# Mutations in an antibody Fv against a DUF309 protein

The target is a DUF309 domain-containing protein. Its site combines helices and loops, with acidic side chains lying beside small nonpolar patches.

Target sequence: MRSEQDLFHELSYYTLSHPDPSFIHQHIVDAFAAQRADGKTKRIALTFALVGLYLHLEKGYTGRRVQLAHMEMARKKRDWPAIELPDERGDVTVSDVLAAPPGAERDSMIDTWCASVWGAYKQSHAQIARLARDMLE

Starting Fv: VH: EVQLVQSGAEVKKPGASVKVSCKASGYDFTTHWMHWVRQAPGQGLEWIGYIYVLNGKTTYARKFQGRVTMTADTSTSTVYMELSSLRSEDTAVYYCARRGYGGGRNRWYWGQGTLVTVSS VL: DVQVTQSPSSLSASVGDRVTITCRSSQSYNPIIASLHFSWYLHKPGKAPQLLIYEASFRASGVPDRFSGSGSGTDFTLTISSLQPEDFATYYCQQYYLLRLTFGQGTKVEIK

The two are predicted to dock like this:
């Protein structure tokens, strides 16, 4: 059974089913992709997810701005780095997010989820920050 | 292997404070929440709160707000829980506990416990 | 705050007996999510709590298959199919909700 994938689809419906100028959907995509990355995950997918988490959590980007940053990165077409996968992927999951009631409490749990996943990649923080600077500045 | 090793037993008078330590090893200390739980004699387990080590953010159960402070020292991989204005009802074994998520599953790890006795 | 009510508070049983312990949570939400955040512990005096069941129904490493968990939503059950001498202890359920822990009050299982 793909219970986490099913929960992610439910959370996606929540983030996409109402107007959201900041486009928080981008953040759940990035958190889920990074948390579930494995040896089959393409380098571009993991890199973009981690850059998205970095931009949101450390630079205050909205999901819309992250989306635009991803589009700019895609235009440059380079060899994407290998990023070491951590053994543990954060203490907060999509199920914790959905446990919160819709609205401000759930949106706060989305940020907590993002922070938990980003924290699990602490070893890669400097690498991702350098990449984002090189590509977006 | 994940290990949580706590400081030794303490005896305190009412009105004093106690600071219990929990030294962590076997994992990346900064990327996890550390919880504290206690058990008073003849009572069940009671959650006190947590600290997220990476940024120092804490959340405390309502019963303990105003009396508990949790901190972390990344240089020693140690979390501290300080409880002030002690009463006899605070006599308990205090545990640190950590949630883990790996291989798609949630797990819990516990320290060995620290007995705190509050008596005149 | 979430409340978790555990029953019975104590029971007496013999080796070989089937034992059932129940917990009910005051927080009602998606049954699948509720199950993912529910655990059972064994606790003996002077020891740290020992995780038995996580995510409502999965046995922790080294836990014998006589222990099983079930339930969803608000109602959860721990079953010991054939009680052994080492199983006399106090059992707790635990719910994890929005980064907070709530425990049942415990069930002491005593030898008859």
């Amino acid at each position: 059974m793909r219970s986490e994938q099913d929960l992610f689809h439910e959370l996606s419906y929540y983030t996409l089913s109402h107007p959201d100028p900041s486009f928080i959907h981008q953040h759940i995509v990035d958190a889920f992709a990074a948390q579930r990355a494995d040896g089959k995950t393409k380098r571009i997918a993991l890199t973009f997810a981690l850059v998205g988490l970095y931009l949101h959590l450390e630079k205050g980007y909205t999901g819309r701005r992250v989306q635009l940053a991803h589009m700019e990165m895609a235009r440059k077409k380079r060899d994407w780095p290998a990023i070491e996968l951590p053994d543990e992927r954060g203490d907060v999951t999509v199920s914790d997010v959905l446990a919160a009631p819709p609205g401000a409490e759930r949106d706060s749990m989305i940020d907590t989820w993002c922070a938990s996943v980003w924290g699990a990649y602490k070893q890669s923080h400097a690498q991702i920050a350098r990449l984002a600077r090189d590509m977006l500045e | 292997e994940v290990q949580l090793v706590q400081s030794g037993a303490e005896v305190k008078k009412p009105g004093a404070s106690v600071k219990v330590s929990c030294k962590a090893s076997g994992y990346d200390f900064t990327t996890h929440w550390m919880h504290w739980v206690r058990q008073a004699p003849g009572q069940g387990l009671e959650w006190i709160g947590y600290i997220y080590v990476l940024n120092g953010k804490t959340t405390y159960a309502r019963k303990f707000q105003g009396r508990v402070t949790m901190t972390a020292d990344t240089s020693t991989s140690t979390v501290y829980m300080e409880l002030s204005s002690l009463r006899s009802e605070d006599t308990a074994v205090y545990y640190c506990a950590r949630r883990g998520y790996g291989g798609g599953r949630n797990r819990w790890y516990w320290g060995q416990g620290t007995l705190v006795t509050v008596s005149s | 705050d979430v409340q978790v009510t555990q029953s019975p508070s104590s029971l007496s049983a013999s080796v070989g007996d089937r034992v059932t312990i129940t917990c009910r949570s005051s927080q009602s939400y998606n049954p699948i999510i509720a199950s993912l955040h529910f655990s059972w512990y064994l606790h003996k005096p002077g020891k740290a709590p020992q995780l038995l069941i996580y995510e409502a129904s999965f046995r922790a490493s080294g836990v014998p298959d006589r222990f099983s968990g079930s339930g969803s939503g608000t109602d959860f059950t721990l079953t010991i199919s054939s009680l052994q001498p080492e199983d006399f202890a106090t059992y707790y359920c635990q719910q994890y909700y929005l980064l907070r822990l709530t425990f049942g009050q415990g069930t002491k299982v005593e030898i008859k």

Binder residues carry H: or L: for the heavy or light chain, and target residues have no prefix. Numbering is sequential along each chain. All structures and effects on binding are computed predictions, not measurements. Each trial is compared with the reference, the best design up to that point.

## Trial 1: L:Leu99Phe

L:Leu99Phe, in CDR-L3, gives a predicted gain and becomes the reference. Leucine only grazes Val92, Met109 and Thr112, whereas phenylalanine packs against Val92 and Met109. The larger ring probably fills this nonpolar patch better, though contacts also shift elsewhere.

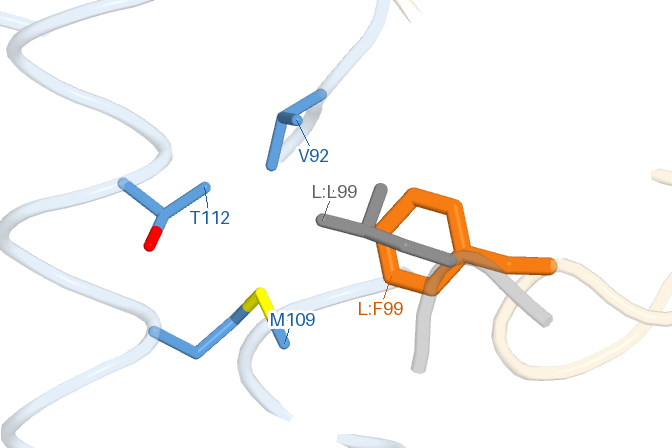
L:Leu99Phe near Val92, Met109 and Thr112, with the old side chain gray, the new one orange and target residues blue. These views use one predicted model apiece and draw its polar contacts as dashes; the discussion ignores those that don't recur across predictions.

## Trial 2: H:Asp28His and L:Leu98His

Together, H:Asp28His and L:Leu98His leave computed binding about level and are not kept. In CDR-H1, histidine trades a salt bridge to Lys122 for packing, while in CDR-L3 it adds contact with Ala100 and a hydrogen bond to Glu105. The effects may cancel, or both may be small.

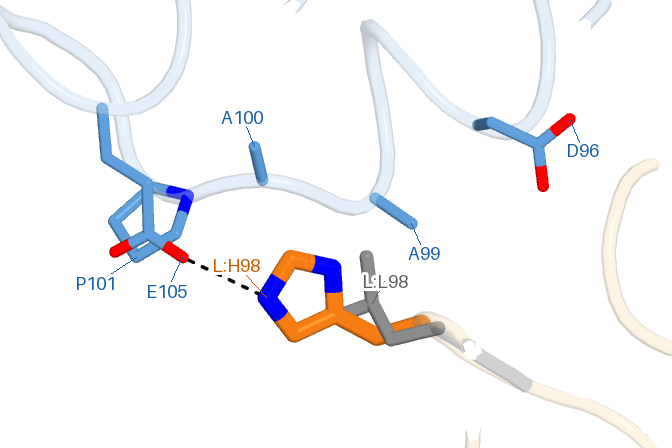
L:Leu98His with Ala99, Ala100 and Glu105.

## Trial 3: H:Arg99Ser and L:Ile32Pro

H:Arg99Ser with L:Ile32Pro produces a large predicted loss. The CDR-H3 arginine forms a salt bridge with Asp96 and hydrogen bonds to Thr93 and the Asp91 backbone; serine bonds only to Asp91. In CDR-L1, proline gives up the packing against Ser3 and Leu7. The pose shifts, and either mutation could be responsible.

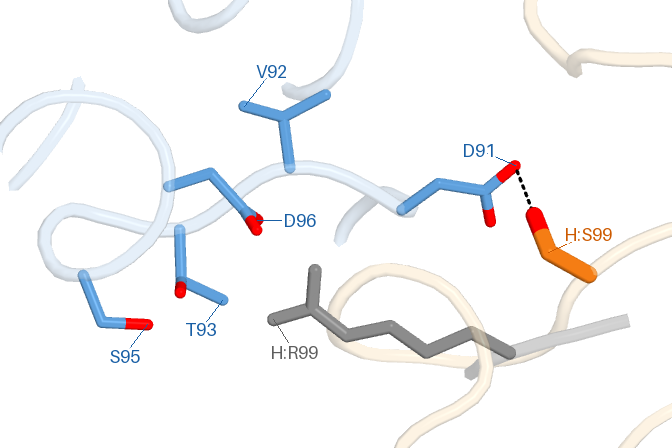
H:Arg99Ser with Asp91, Thr93 and Asp96.

## Trial 4: H:Tyr101Thr

H:Tyr101Thr, in CDR-H3, is expected to reduce affinity sharply. Tyrosine lies against Glu4, Gln35, Arg89 and Thr93, hydrogen-bonds to Glu4 and Arg36, and engages Glu88 and Arg89 through its backbone. With threonine, the Fv cannot be placed reliably. A short side chain probably cannot span this surface.

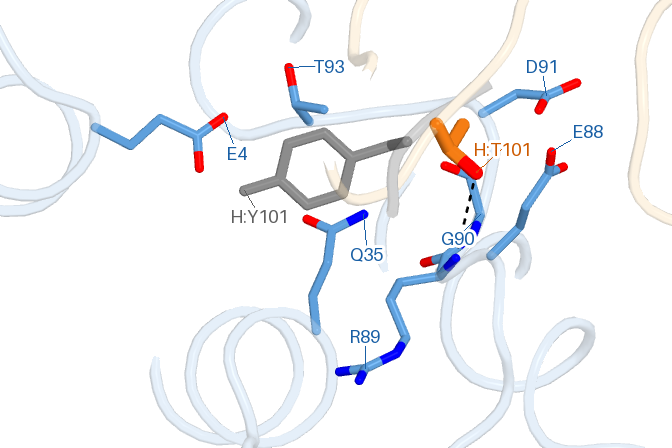
H:Tyr101Thr with Glu4, Gln35, Arg89 and Thr93.

## Trial 5: L:Ile33Gly

L:Ile33Gly comes out far behind in the prediction. This CDR-L1 isoleucine nestles among Leu7, Ser95, Leu98 and Ala99, while glycine merely brushes Ser95. Lost hydrophobic packing is the likely cost, perhaps with added loop flexibility.

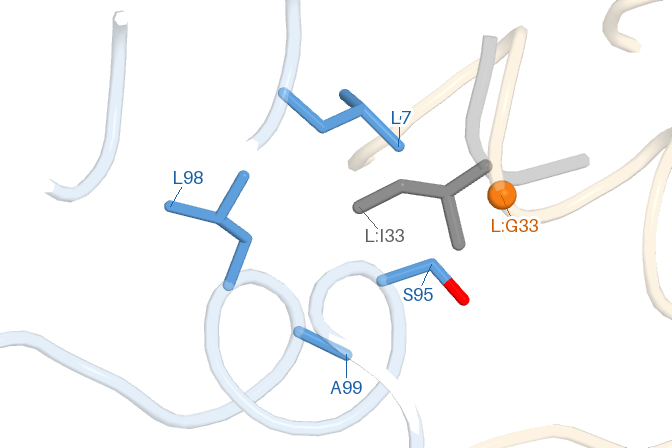
L:Ile33Gly with Leu7, Ser95, Leu98 and Ala99.

## Trial 6: L:Asn30His

L:Asn30His, in CDR-L1, is predicted to stabilize the complex and is carried forward. Asparagine hardly reaches Glu10, but histidine hydrogen-bonds to it. That bond plausibly explains the gain, even as H:Trp33 loses its contacts with Asp91.

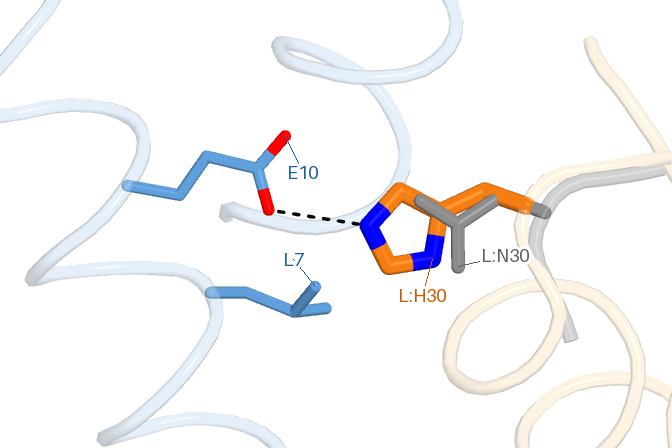
L:Asn30His beside Leu7 and Glu10.

## Trial 7: L:Leu36Asp and L:Tyr97Glu

With L:Leu36Asp and L:Tyr97Glu, computed binding goes down steeply. In the reference, the CDR-L1 leucine sits loosely by Ser3, Glu4, Leu7 and Ser95, and the CDR-L3 tyrosine rests on Ala99. The variant has no dependable binding geometry. Repulsion from this acidic site is plausible, but the mutations' effects cannot be separated.

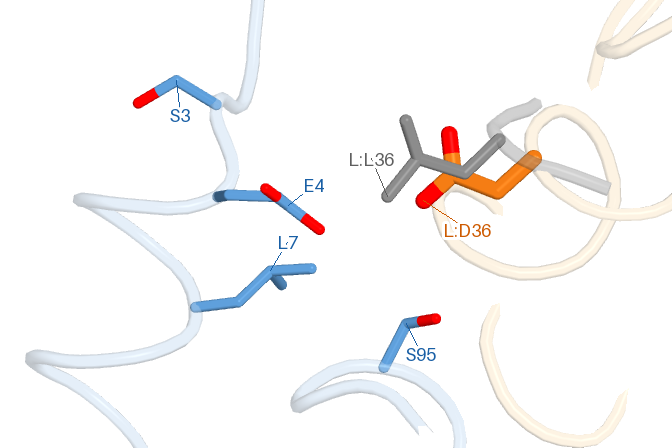
L:Leu36Asp with Ser3, Glu4, Leu7 and Ser95.

## Trial 8: L:Tyr97Met

L:Tyr97Met makes little predicted difference, so the reference stands. Methionine only skims Ala99, where tyrosine packs against it, and H:Trp33 regains its Asp91 contacts. The aromatic ring appears dispensable here.

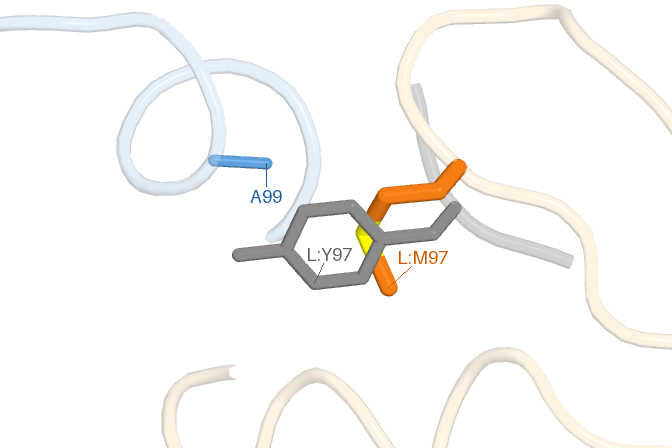
L:Tyr97Met beside Ala99.

## Trial 9: L:Leu98Asn

L:Leu98Asn comes out about even in the prediction and is not kept. Leucine touches Ala99 and Ala100, and asparagine retains only Ala99. This CDR-L3 position seems to depend little on hydrophobicity.

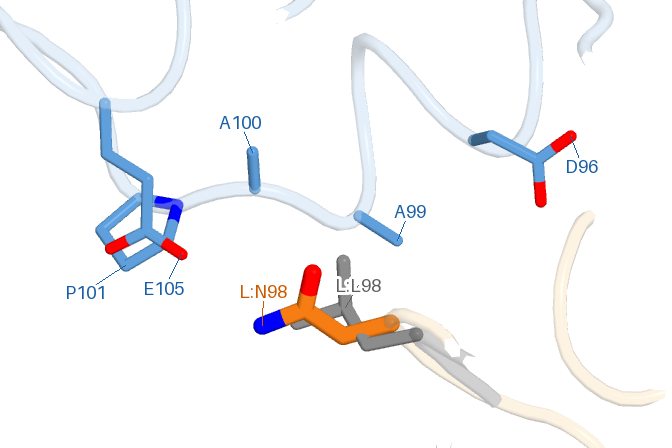
L:Leu98Asn near Ala99 and Ala100.

## Trial 10: H:Trp33Ile and H:Tyr101Arg

H:Trp33Ile with H:Tyr101Arg leaves expected affinity about the same, and the reference stays. In CDR-H1, isoleucine contacts Asp91 in place of tryptophan's Val92 and Thr112. Arginine loses the tyrosine's contacts with Gln35 and Arg89, but keeps Thr93 and forms a salt bridge with Glu4. Its length and charge may let it substitute where threonine cannot, although it is not tested alone.

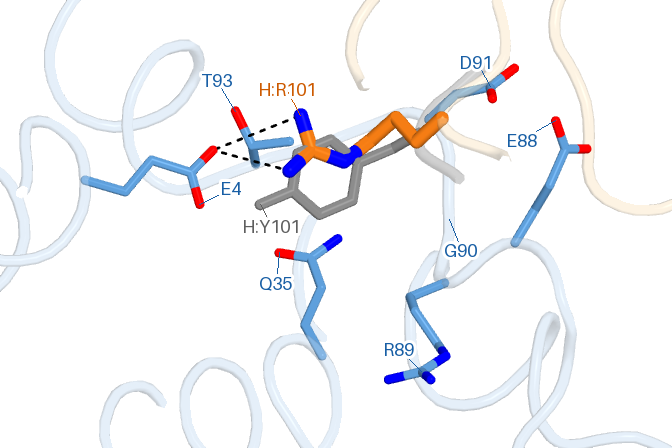
H:Tyr101Arg with Glu4, Glu88 and Thr93.

## Trial 11: L:Tyr97Leu

L:Tyr97Leu is predicted to destabilize the complex. The contact with Ala99 disappears, and the heavy chain loses some contacts with Glu88 and Thr93. Since methionine is tolerated, branched leucine may lack the reach or flexibility to meet Ala99.

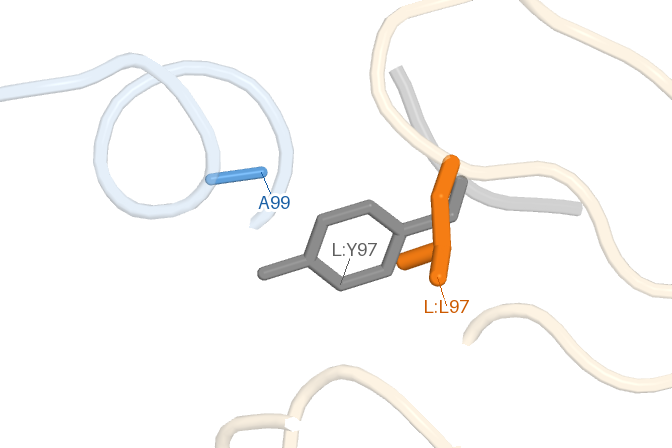
L:Tyr97Leu beside Ala99.

## Trial 12: H:Trp33Phe and L:His30Tyr

Combining H:Trp33Phe and L:His30Tyr gives a predicted loss. Phenylalanine keeps Val92 and picks up Asp91 but loses Thr112. Tyrosine preserves the hydrogen bond to Glu10 and adds packing against the target's Leu98. These contacts do not readily explain the result.

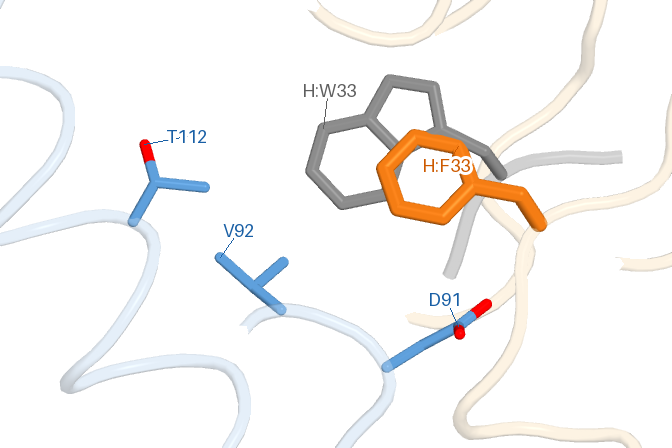
H:Trp33Phe with Asp91, Val92 and Thr112.

## Trial 13: H:Tyr109Ser and L:Tyr97Asp

H:Tyr109Ser plus L:Tyr97Asp is expected to reduce affinity greatly. The CDR-H3 tyrosine packs against Glu88 and hydrogen-bonds to it, and the light-chain tyrosine covers Ala99. Neither replacement holds a stable contact. Both losses may matter, as may the added negative charge.

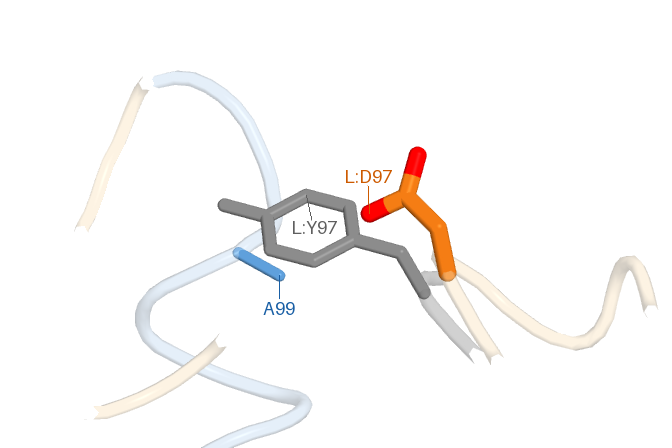
L:Tyr97Asp beside Ala99.

## Trial 14: H:His32Ser and H:Gly102Ser

H:His32Ser with H:Gly102Ser comes out far ahead in the prediction, and both enter the reference. In CDR-H3, serine hydrogen-bonds to the backbone of Asp87, a residue that glycine scarcely touches. In CDR-H1, serine largely gives up histidine's packing against Asp91, while H:Trp33 re-engages that residue and H:Tyr27 meets Glu88. The gain could reflect the new bond, a better-seated CDR-H1, or both.

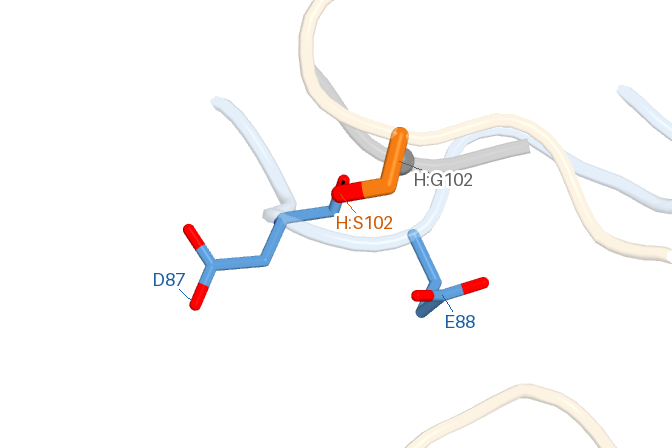
H:Gly102Ser beside Asp87 and Glu88.

## Trial 15: L:Leu36Ile

Computed binding holds steady with L:Leu36Ile, which is not adopted. Leucine now packs against Ser3 and Glu4, and isoleucine keeps only Ser3. The Glu4 contact apparently contributes little.

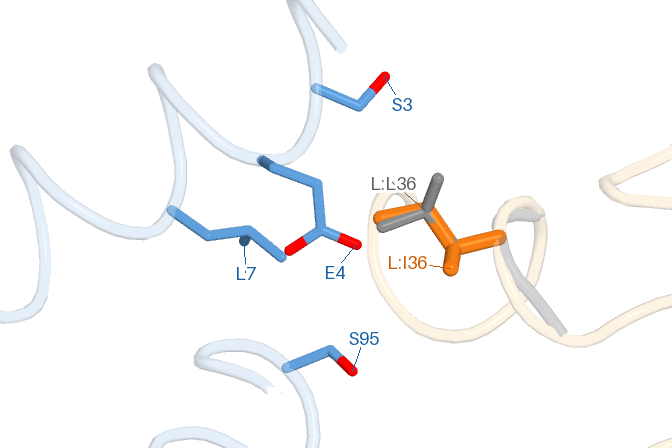
L:Leu36Ile near Ser3 and Glu4.

## Trial 16: L:Leu98Tyr

L:Leu98Tyr is predicted to be roughly neutral, so leucine stays. Tyrosine retains Ala99 and Ala100, extends to Met109 and Glu105, and hydrogen-bonds to the latter, while L:Phe99 loses Val92. As with histidine here, reaching Glu105 brings no evident benefit.

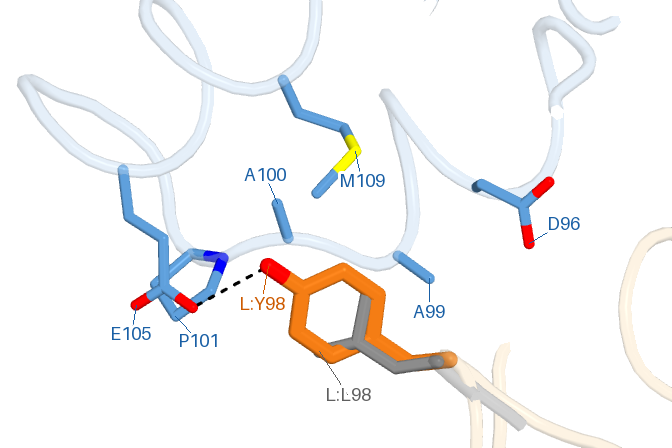
L:Leu98Tyr with Ala99, Ala100, Glu105 and Met109.

## Trial 17: H:Arg105Glu and L:Ile32Val

H:Arg105Glu and L:Ile32Val together bring no clear predicted change and are not kept. Glutamate removes a CDR-H3 positive charge close to Arg2 but finds no lasting partner. Valine packs against Ser3 and Leu7 as isoleucine does. Any relief of repulsion may be offset by the loss of the salt bridge between H:Asp28 and Lys122.

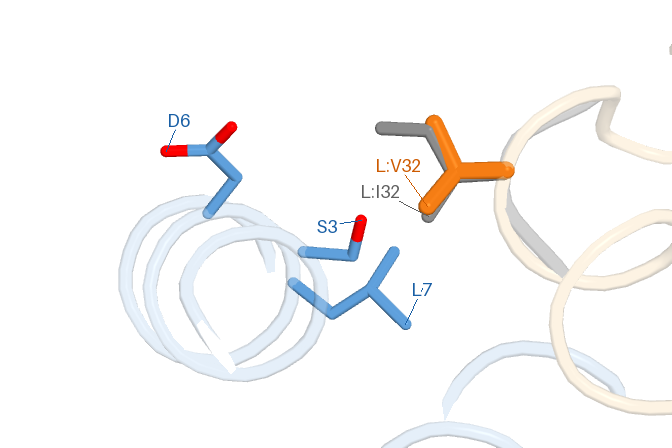
L:Ile32Val with Ser3, Asp6 and Leu7.

## The resulting design

The best design is that of trial 14, carrying L:Leu99Phe, L:Asn30His, H:His32Ser and H:Gly102Ser. It comes out far ahead of the start in the prediction, with a confidently modelled interface.

Final Fv: VH: EVQLVQSGAEVKKPGASVKVSCKASGYDFTTSWMHWVRQAPGQGLEWIGYIYVLNGKTTYARKFQGRVTMTADTSTSTVYMELSSLRSEDTAVYYCARRGYSGGRNRWYWGQGTLVTVSS VL: DVQVTQSPSSLSASVGDRVTITCRSSQSYHPIIASLHFSWYLHKPGKAPQLLIYEASFRASGVPDRFSGSGSGTDFTLTISSLQPEDFATYYCQQYYLFRLTFGQGTKVEIK

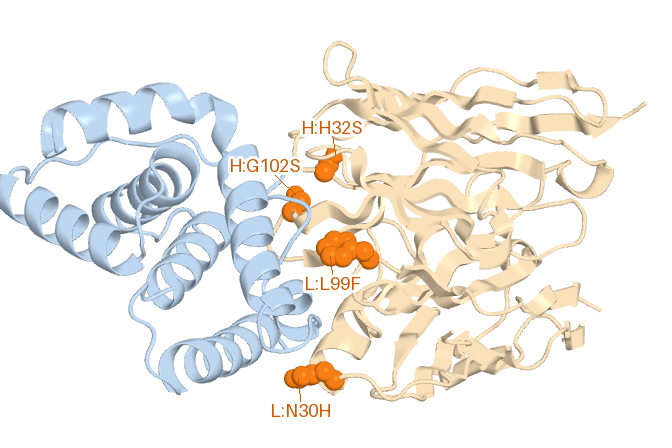
The whole final complex, with the target pale blue, the binder pale orange and side chains that differ from the start as orange spheres.

## What this target wants from a binder

The predictions favor a heavy chain that meets the acidic loop around Asp87 to Asp91 with hydrogen bonds and positive charge. H:Arg98 pairs with Glu88 and Asp91, H:Arg99 pairs with nearby Asp96, and H:Tyr109 bonds to Glu88, though none is tested alone. H:101 appears to need a long side chain, tyrosine or possibly arginine. Serines at H:32 and H:102 are favored as a pair.

On the light chain, the predictions favor hydrophobic bulk at L:33 against Leu7 and Leu98, phenylalanine at L:99 against Val92 and Met109, and histidine at L:30 to reach Glu10. L:97 accepts tyrosine or methionine, and L:98 tolerates varied chemistry.

They argue against glycine at L:33, threonine at H:101 and leucine at L:97. On the evidence of paired mutations only, they also caution against serine at H:99 or H:109, proline at L:32, acidic residues at L:36 or L:97, and H:Phe33 combined with L:Tyr30.